The target was a DUF2577 domain-containing protein from Eubacteriales.

Target sequence: MFLPEIQLSIKNYLETIKLTDYVYGEITSLSPLRIKIDQKLELPDSVIILTSNVIEKKIIVGVEEITINEGLQINDKVILLRVEKGQKFIVLSKVV

Starting nanobody, numbered sequentially along the chain: EVQLVESGGGLVQAGGSLRLSCVASGITISDHLSAWYRQPPGNERDWVATILSDSTSYADSVKGRFTVSRDNAKNTLYLQMNSLEPEDTATYYCWDYESDIWGQGTLVTVSS

Folding the sequences together gives this model.
């Protein structure tokens, strides 16, 4: 009798705190940045956190400029971590 | 039982305003990722607006005219629609991402 009530309380608590999880997304716009998650909903730009893995990066080698990461492109598929009790989304990487 | 119920739809003249409500029961939506969609007659559902906490985003077609908001004390989402045009005619749905629950919709008709 005591144990089932504790188990239910724990289950309810875990659902409320929204532990970190992942979602897939697709880039639908770059300027402004828009990411559609689960093929349904576009996230507000302000809740999206980009990682260096998805930002354009160029280096200079001698007199040449070489692109070592082209960044996000329209229709790219990405994996995101939902963090901060579900309030922020971290764009980890493009996926193939 | 978990339900979302939209209300506030109706017939309105072009240039007019309406405020839609979406009342949640069986769940608390205060910190949920939520959205408004619309389905014009004979067409697919189109995304309209998203809200998460104080952050919002809007489809280009409604930006500047529509405002999504939430009243956590009433467990209710709102969609304020201003400067309505005939092309805004649709059934409007609220959607809760967390539970993947849709409301039954409320019809908005904008006449010229």
């Amino acid at each position: 009798m005591f144990l089932p009530e504790i188990q239910l309380s724990i289950k309810n608590y875990l659902e409320t705190i929204k532990l970190t999880d992942y979602v897939y997304g697709e880039i639908t716009s770059l300027s402004p940045l828009r990411i559609k998650i689960d093929q349904k909903l576009e996230l507000p730009d302000s809740v999206i956190i980009l990682t260096s893995n998805v930002i354009e990066k160029k280096i200079i080698v001698g007199v040449e400029e070489i692109t070592i990461n082209e960044g996000l492109q329209i229709n790219d598929k990405v994996i995101l971590l939902r963090v901060e009790k579900g309030q922020k989304f971290i764009v980890l990487s493009k996926v193939v | 039982e978990v339900q979302l119920v939209e209300s506030g739809g109706g017939l309105v003249q072009a240039g007019g305003s309406l405020r839609l409500s979406c009342v949640a029961s069986g769940i608390t939506i205060s910190d949920h990722l939520s959205a408004w969609y619309r389905q014009p007659p004979g067409n697919e559902r189109d995304w309209v607006a998203t809200i998460l906490s104080d952050s919002t985003s809007y489809a280009d077609s409604v930006k500047g005219r529509f405002t999504v908001s939430r009243d956590n004390a009433k467990n209710t989402l709102y969609l304020q629609m201003n400067s309505l045009e005939p092309e805004d005619t649709a059934t409007y749905y609220c959607w809760d991402y967390e539970s993947d629950i849709w409301g039954q919709g409320t019809l908005v008709t904008v006449s010229s």

All structures and binding outcomes described here were predicted by computation, and none was measured.

## Variant 1: CDR2 and Asp100

The combination p.Ser53Thr + p.Tyr58Val + p.Ala59Gly + p.Asp100Glu was predicted to bind far worse than the starting nanobody. Originally, Ser53 had hydrogen-bonded to target Gln87, the Tyr58 backbone had bonded to target Arg34 with Ala59 close by, and Asp100 in CDR3 had formed a salt bridge with target Lys40. The variant could not be placed reliably, leaving the cause unresolved.

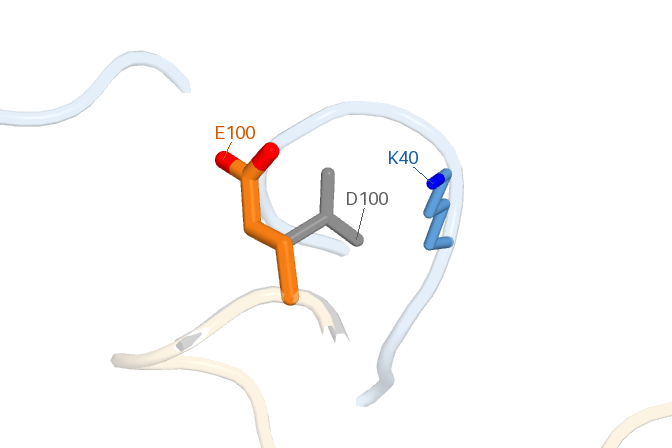
p.Asp100Glu near target Lys40, laid onto the earlier pose, with the old side chain gray, the new one orange and the target blue. Dashes in these pictures mark polar contacts in a single prediction; the text follows the consensus of the predictions, so the two can differ.

## Variant 2: A shorter acid in CDR3

The swap p.Glu98Asp was predicted to boost binding and entered the parent sequence. Like glutamate, aspartate rested against target Lys18 and formed a salt bridge with target Arg82, while the binder's Asp100 lost its bridge to target Lys40. A shorter, less flexible acid may suit this basic patch, although the contacts alone did not explain the gain.

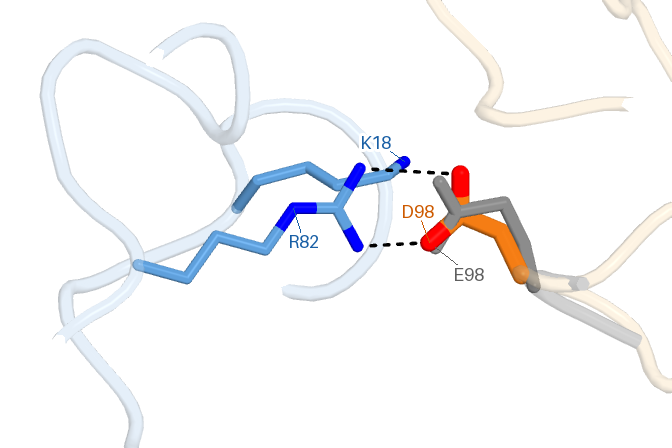
p.Glu98Asp beside target Lys18 and Arg82.

## Variant 3: Glycine at position 55

With p.Ser55Gly, predicted binding was about the same, and the parent sequence was retained. This CDR2 serine had leaned on target Pro44 and hydrogen-bonded to target Ser46. Glycine only grazed them, suggesting that those contacts offered little net benefit.

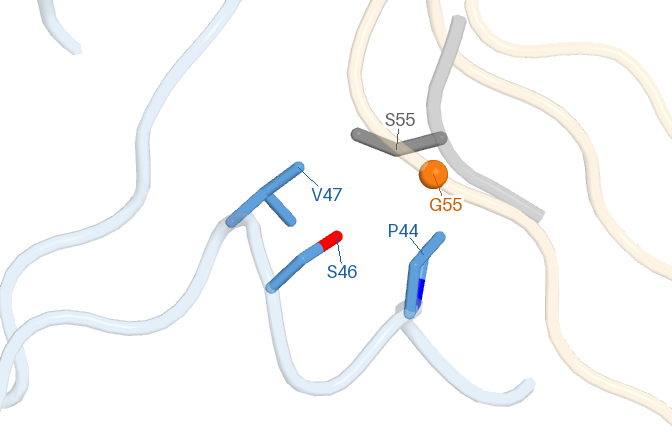
p.Ser55Gly with target Pro44, Ser46 and Val47.

## Variant 4: Swaps in all three CDRs

The modelled interaction became much weaker with p.Leu33Met + p.Ala35Asn + p.Leu52His + p.Tyr97Lys, which was discarded. Leu33 had packed against target Leu41, with Ala35 at the margin, and Leu52 against target Val47 and Gln87. Tyr97 had covered target Ile37 and Leu41 and hydrogen-bonded to target Asp38. No dependable pose emerged. Polar or charged groups plausibly suited this largely nonpolar surface poorly, but no swap was isolated.

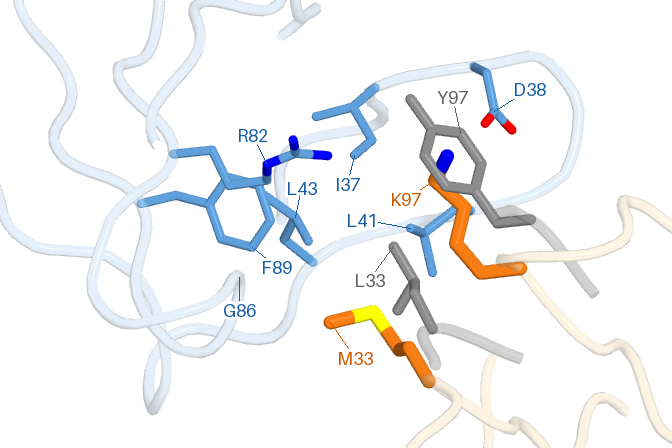
p.Leu33Met + p.Tyr97Lys near target Ile37, Asp38, Leu41 and Arg82.

## Variant 5: Methionine at position 95

The CDR3 swap p.Trp95Met was predicted to be tolerated, without a gain, and was not adopted. Tryptophan had lain against target Lys40 and Leu41, whereas methionine only brushed the leucine. The binder's Tyr97 and Asp100 engaged target Lys40 instead, by packing and a salt bridge respectively, perhaps compensating for the missing ring.

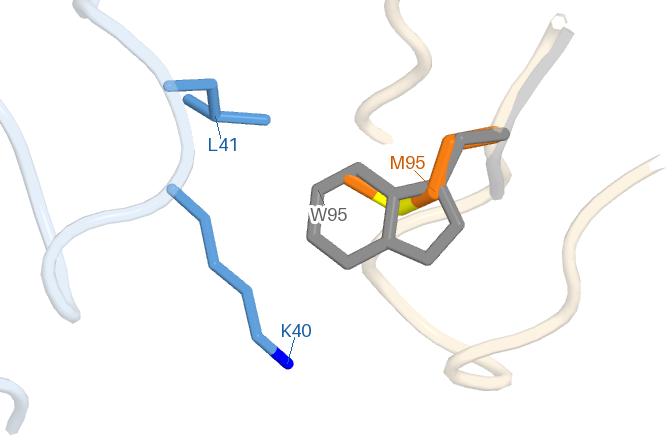
p.Trp95Met beside target Lys40 and Leu41.

## Variant 6: Alanine at position 56

Expected neither to help nor to hurt, p.Thr56Ala left the parent sequence in place. Both residues made only glancing contact with target Pro44, so the threonine hydroxyl at this CDR2 position probably contributed little to recognition.

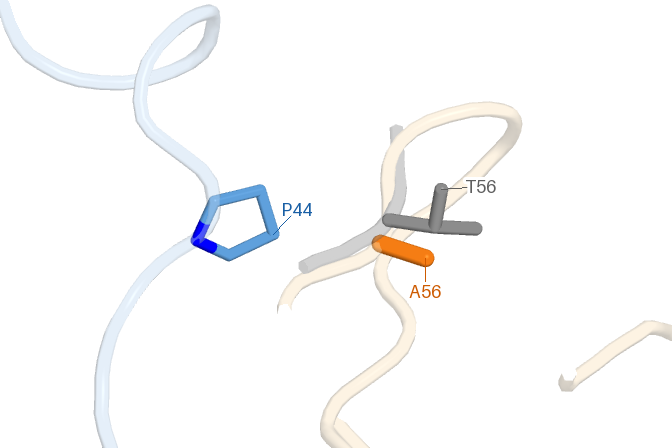
p.Thr56Ala near target Pro44.

## Variant 7: Positions 31, 52, 58 and 98

The set p.Asp31Leu + p.Leu52Ile + p.Tyr58Lys + p.Asp98Phe was predicted to be severely damaging and was dropped. The Asp31 backbone had bonded to target Gln87, Leu52 had rested on target Val47 and Gln87, and Tyr58 had skimmed target Arg34. Phenylalanine could not reproduce the salt bridge from Asp98 to target Arg82. That was a plausible cause, but the variant gave no trustworthy pose and the other swaps may have contributed.

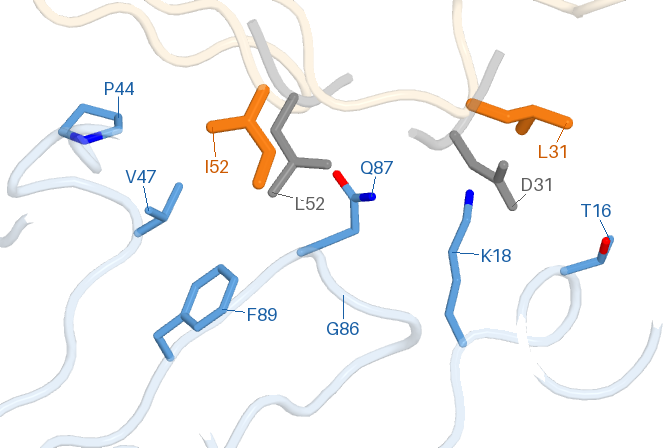
p.Leu52Ile + p.Asp31Leu near target Lys18, Val47, Gln87 and Phe89.

## Variant 8: Pairs in CDR1 and CDR2

The variant p.His32Asn + p.Ser34Leu + p.Ser53Asn + p.Ser55Gly was predicted to bind better and became the parent sequence. Asn32 hydrogen-bonded to target Lys18, which histidine had scarcely reached. Position 34 made no persistent target contact before or after. Asn53 gave up the hydrogen bond to target Gln87, and Gly55 loosened its hold on target Pro44 and Ser46. The binder's Ser57 also switched its hydrogen bond from the backbone of target Glu42 to the side chain. An amide oxygen is a suitable partner for lysine, but the gain could be credited only to the set.

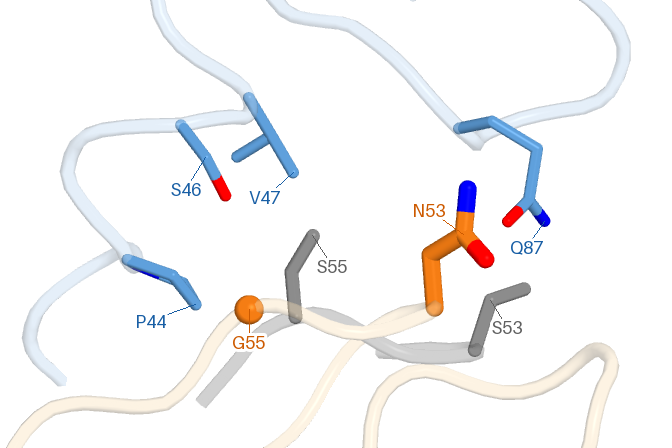
p.Ser55Gly + p.Ser53Asn with target Pro44, Ser46, Val47 and Gln87.

## Variant 9: Proline in CDR1

The modelled interaction held roughly steady with p.Asn32Pro, which was not kept. The hydrogen bond to target Lys18 gave way to a backbone bond to target Gln87. The binder's Asp31 gained packing against target Lys85 and Gln87, while its Ser57 released target Glu42. Such gains and losses may have cancelled out.

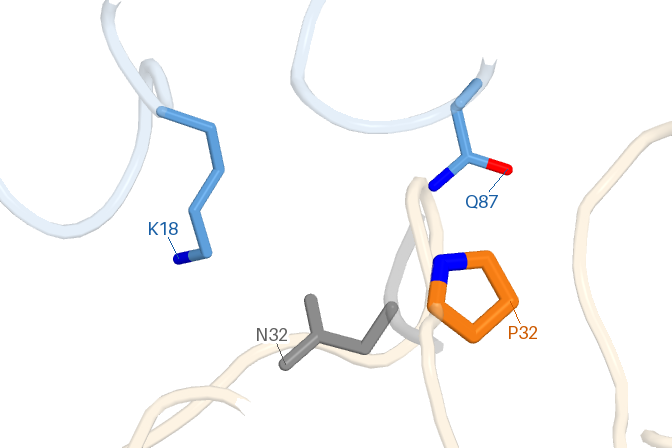
p.Asn32Pro near target Lys18 and Gln87.

## Variant 10: Leucine at position 98

On its own, p.Asp98Leu was predicted to diminish binding sharply, so aspartate stayed. It had packed against target Lys18 and paired with target Arg82, whereas the leucine variant had no reliable binding mode. Leucine is broadly similar in shape but nonpolar, which pointed to the carboxylate as the important feature.

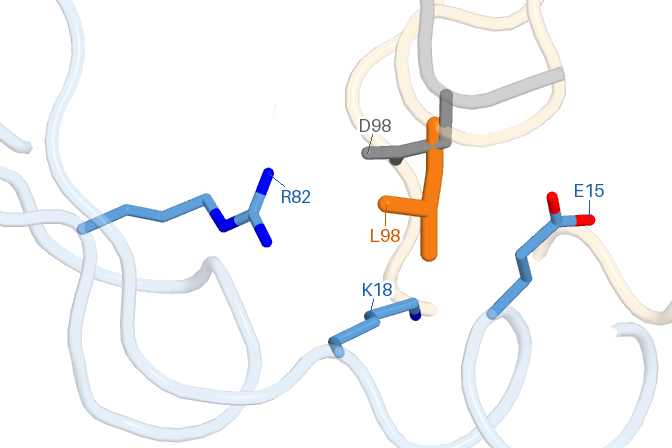
p.Asp98Leu with target Glu15, Lys18 and Arg82.

## Variant 11: Along CDR2

Together, p.Leu52Val + p.Gly55Ala + p.Ser57Tyr + p.Ala59Gly were expected to hurt greatly and were set aside. Leu52 had reached target Val47, Gln87 and Phe89, and Ser57 had hydrogen-bonded to target Glu42, while Gly55 and Ala59 were peripheral. Valine may have been too short or tyrosine too bulky, but without a credible complex neither idea could be checked.

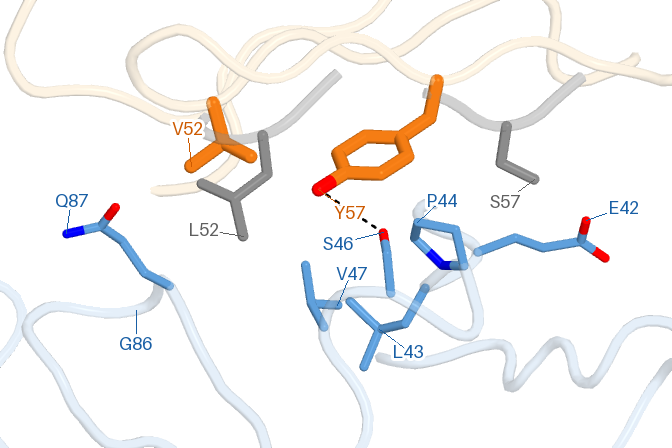
p.Ser57Tyr + p.Leu52Val near target Glu42, Pro44, Val47 and Gln87.

## Variant 12: An acid at position 58

The swap p.Tyr58Asp was predicted to be neutral and was not carried forward. Both residues hydrogen-bonded to target Arg34 through the CDR2 backbone, which probably made the aromatic ring dispensable. The new acid formed no salt bridge with that arginine.

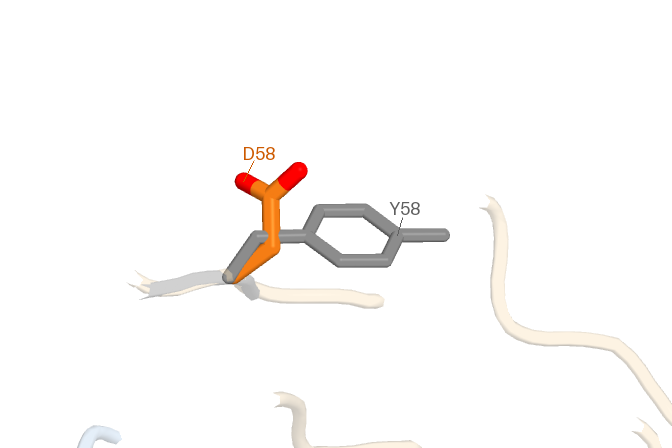
p.Tyr58Asp, with no target residue near enough to be drawn.

## Variant 13: Positions 28, 33, 53 and 98

Worse binding was predicted for p.Thr28Asn + p.Leu33Ile + p.Asn53Asp + p.Asp98Tyr, and the parent sequence stood. Position 28 remained off the interface, Ile33 met target Phe89 as well as Leu41, and Asp53 engaged target Gln87. Tyr98 lay against target Lys18 and Arg82 and bonded to the backbone of target Gly86, but the salt bridge was gone. The binder's Asp31 and Asn32 also lost their hydrogen bonds. The added contacts apparently did not repay these polar losses, though no single swap could be blamed.

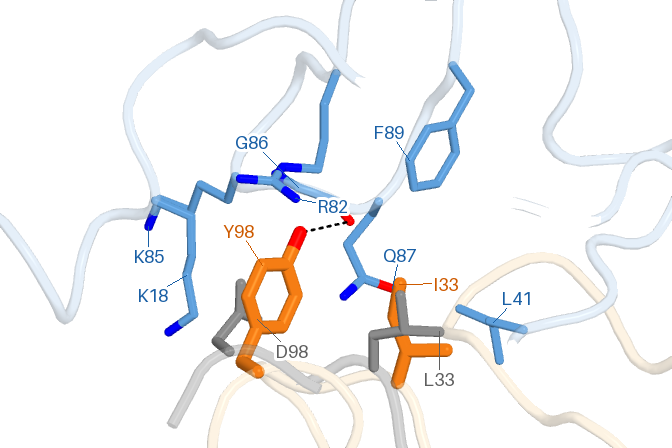
p.Leu33Ile + p.Asp98Tyr among target Lys18, Leu41, Arg82, Gly86 and Phe89.

## Variant 14: An acid at position 32

Predicted binding hardly moved with p.Asn32Glu, and asparagine was retained. Its hydrogen bond to target Lys18 became a salt bridge. The cost of stripping water from charged groups can offset their attraction, and the similar result with proline suggested that this contact mattered little.

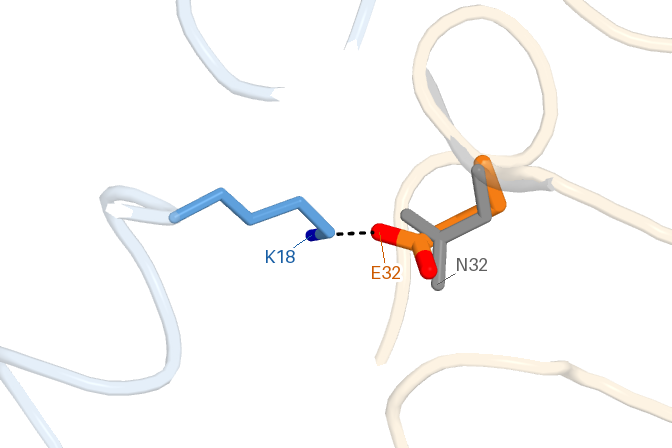
p.Asn32Glu beside target Lys18.

## Variant 15: CDR2 and Tyr97

The combination p.Thr50Asn + p.Gly55Glu + p.Thr56Ala + p.Tyr97Met made the modelled interaction far weaker and was rejected. Asn50 preserved the bond to the backbone of target Glu42 but packed against target Leu41 instead of Pro44. Glu55 engaged target Pro44 and Ser46, and Ala56 made no lasting contact.

Met97 still touched target Ile37 but lacked tyrosine's hydrogen bond to target Asp38 and its packing against that residue and Leu41. The binder's Tyr37 and Trp95 also let go of target Lys40. Erosion of this patch was a plausible explanation, although p.Tyr97Met was not tested alone.

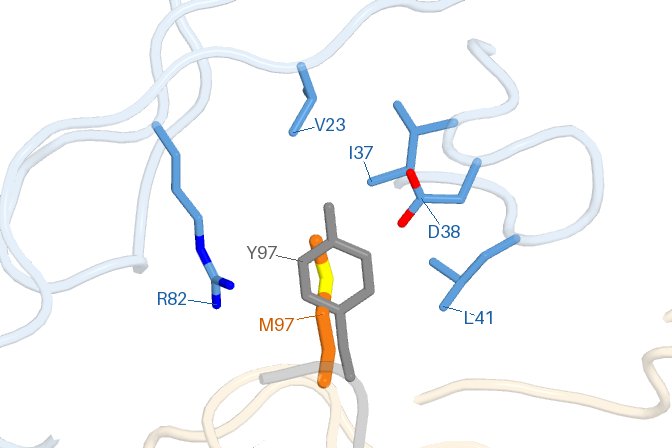
p.Tyr97Met near target Ile37, Asp38 and Leu41.

## Variant 16: A base at position 58

The swap p.Tyr58Arg was predicted to be tolerated but not advantageous, and tyrosine remained. The backbone hydrogen bond to target Arg34 dwindled to a slight contact. Since aromatic, acidic and basic residues fared alike, this position probably added little to the interface.

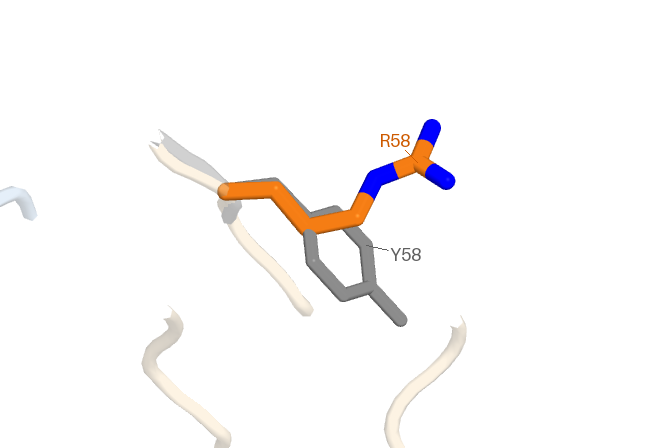
p.Tyr58Arg, with no target residue within drawing range.

## Variant 17: Asn32 and CDR2

A large loss of binding was predicted for p.Asn32Leu + p.Thr50Leu + p.Gly55Ser + p.Ser57Phe, which was not adopted. Asn32 had hydrogen-bonded to target Lys18, and Thr50 and Ser57 to the backbone and side chain of target Glu42, respectively. Position 55 simply regained its original serine. The complex could not be modelled with confidence, but larger nonpolar groups may have crowded the target glutamate and deprived it of hydroxyl partners.

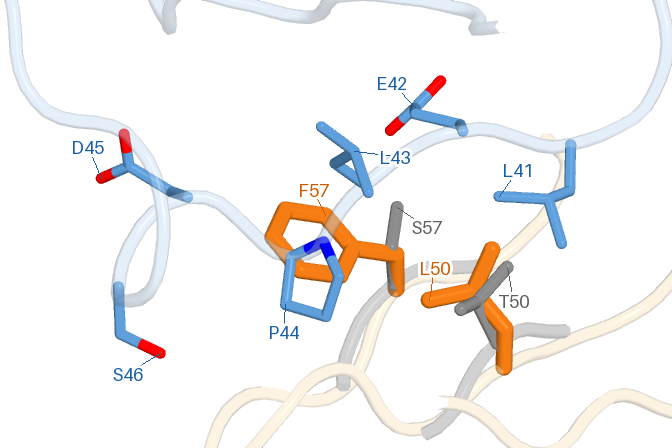
p.Thr50Leu + p.Ser57Phe laid onto the earlier pose, near target Leu41, Glu42 and Pro44.

## Variant 18: Glycine at position 33

The single swap p.Leu33Gly was expected to hurt, so leucine was kept. It had packed against target Leu41, whereas glycine made no sustained contact, and the binder's framework Trp47 also slipped off that residue. Lost hydrophobic burial was the likely cost, perhaps with added flexibility in CDR1.

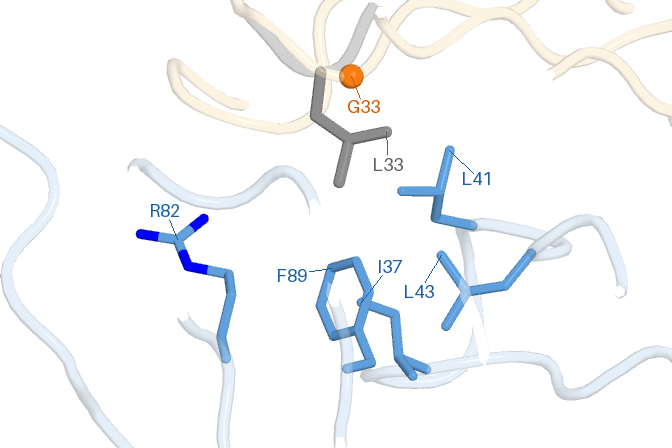
p.Leu33Gly near target Ile37, Leu41, Leu43 and Phe89.

## Variant 19: A longer acid in CDR1

With p.Asp31Glu, the nanobody was predicted to bind about as well as the parent sequence, which was retained. Either acid hydrogen-bonded to target Gln87 through its own backbone, so the extra methylene presumably made little difference.

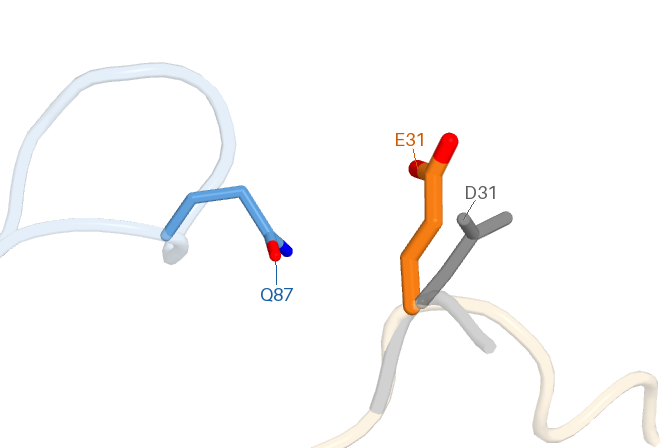
p.Asp31Glu beside target Gln87.

## The resulting design

The best design was variant 8, carrying p.His32Asn + p.Ser34Leu + p.Ser53Asn + p.Ser55Gly + p.Glu98Asp. It was predicted to bind far better than the starting nanobody, with a confidently modelled interface.

Final sequence: EVQLVESGGGLVQAGGSLRLSCVASGITISDNLLAWYRQPPGNERDWVATILNDGTSYADSVKGRFTVSRDNAKNTLYLQMNSLEPEDTATYYCWDYDSDIWGQGTLVTVSS

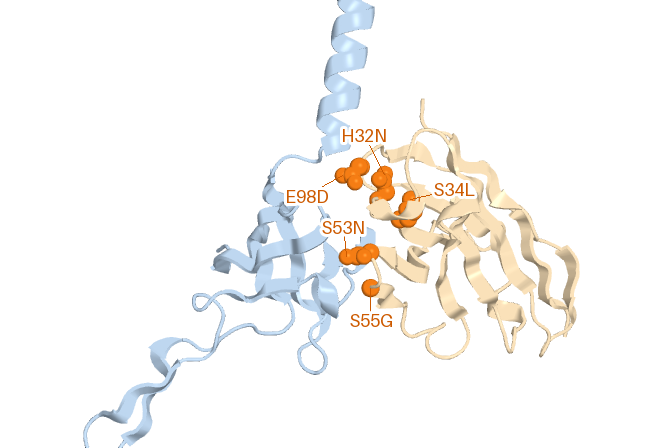
The whole final complex, with the target pale blue, the binder pale orange and side chains that differ from the start as orange spheres.

The predictions favored a hydrophobic center around target Leu41, supplied by the binder's Leu33, Trp47, Trp95 and Tyr97, although methionine was tolerated at position 95. Beside it, they favored a short acid at binder position 98, facing target Lys18 and Arg82. The preferred design also had small hydroxyl residues at positions 50 and 57 against target Glu42, leucine at 52 against target Val47 and Phe89, and a hydrogen bond from Tyr97 to target Asp38. Support for these came only from combined swaps. Binder positions 31, 32, 55, 56 and 58 accepted the single swaps tried.

The predictions argued most directly against replacing the binder's Asp98 with a nonpolar residue or removing the Leu33 side chain. More tentatively, they disfavored giving up Tyr97 or placing bulky nonpolar groups beside target Glu42.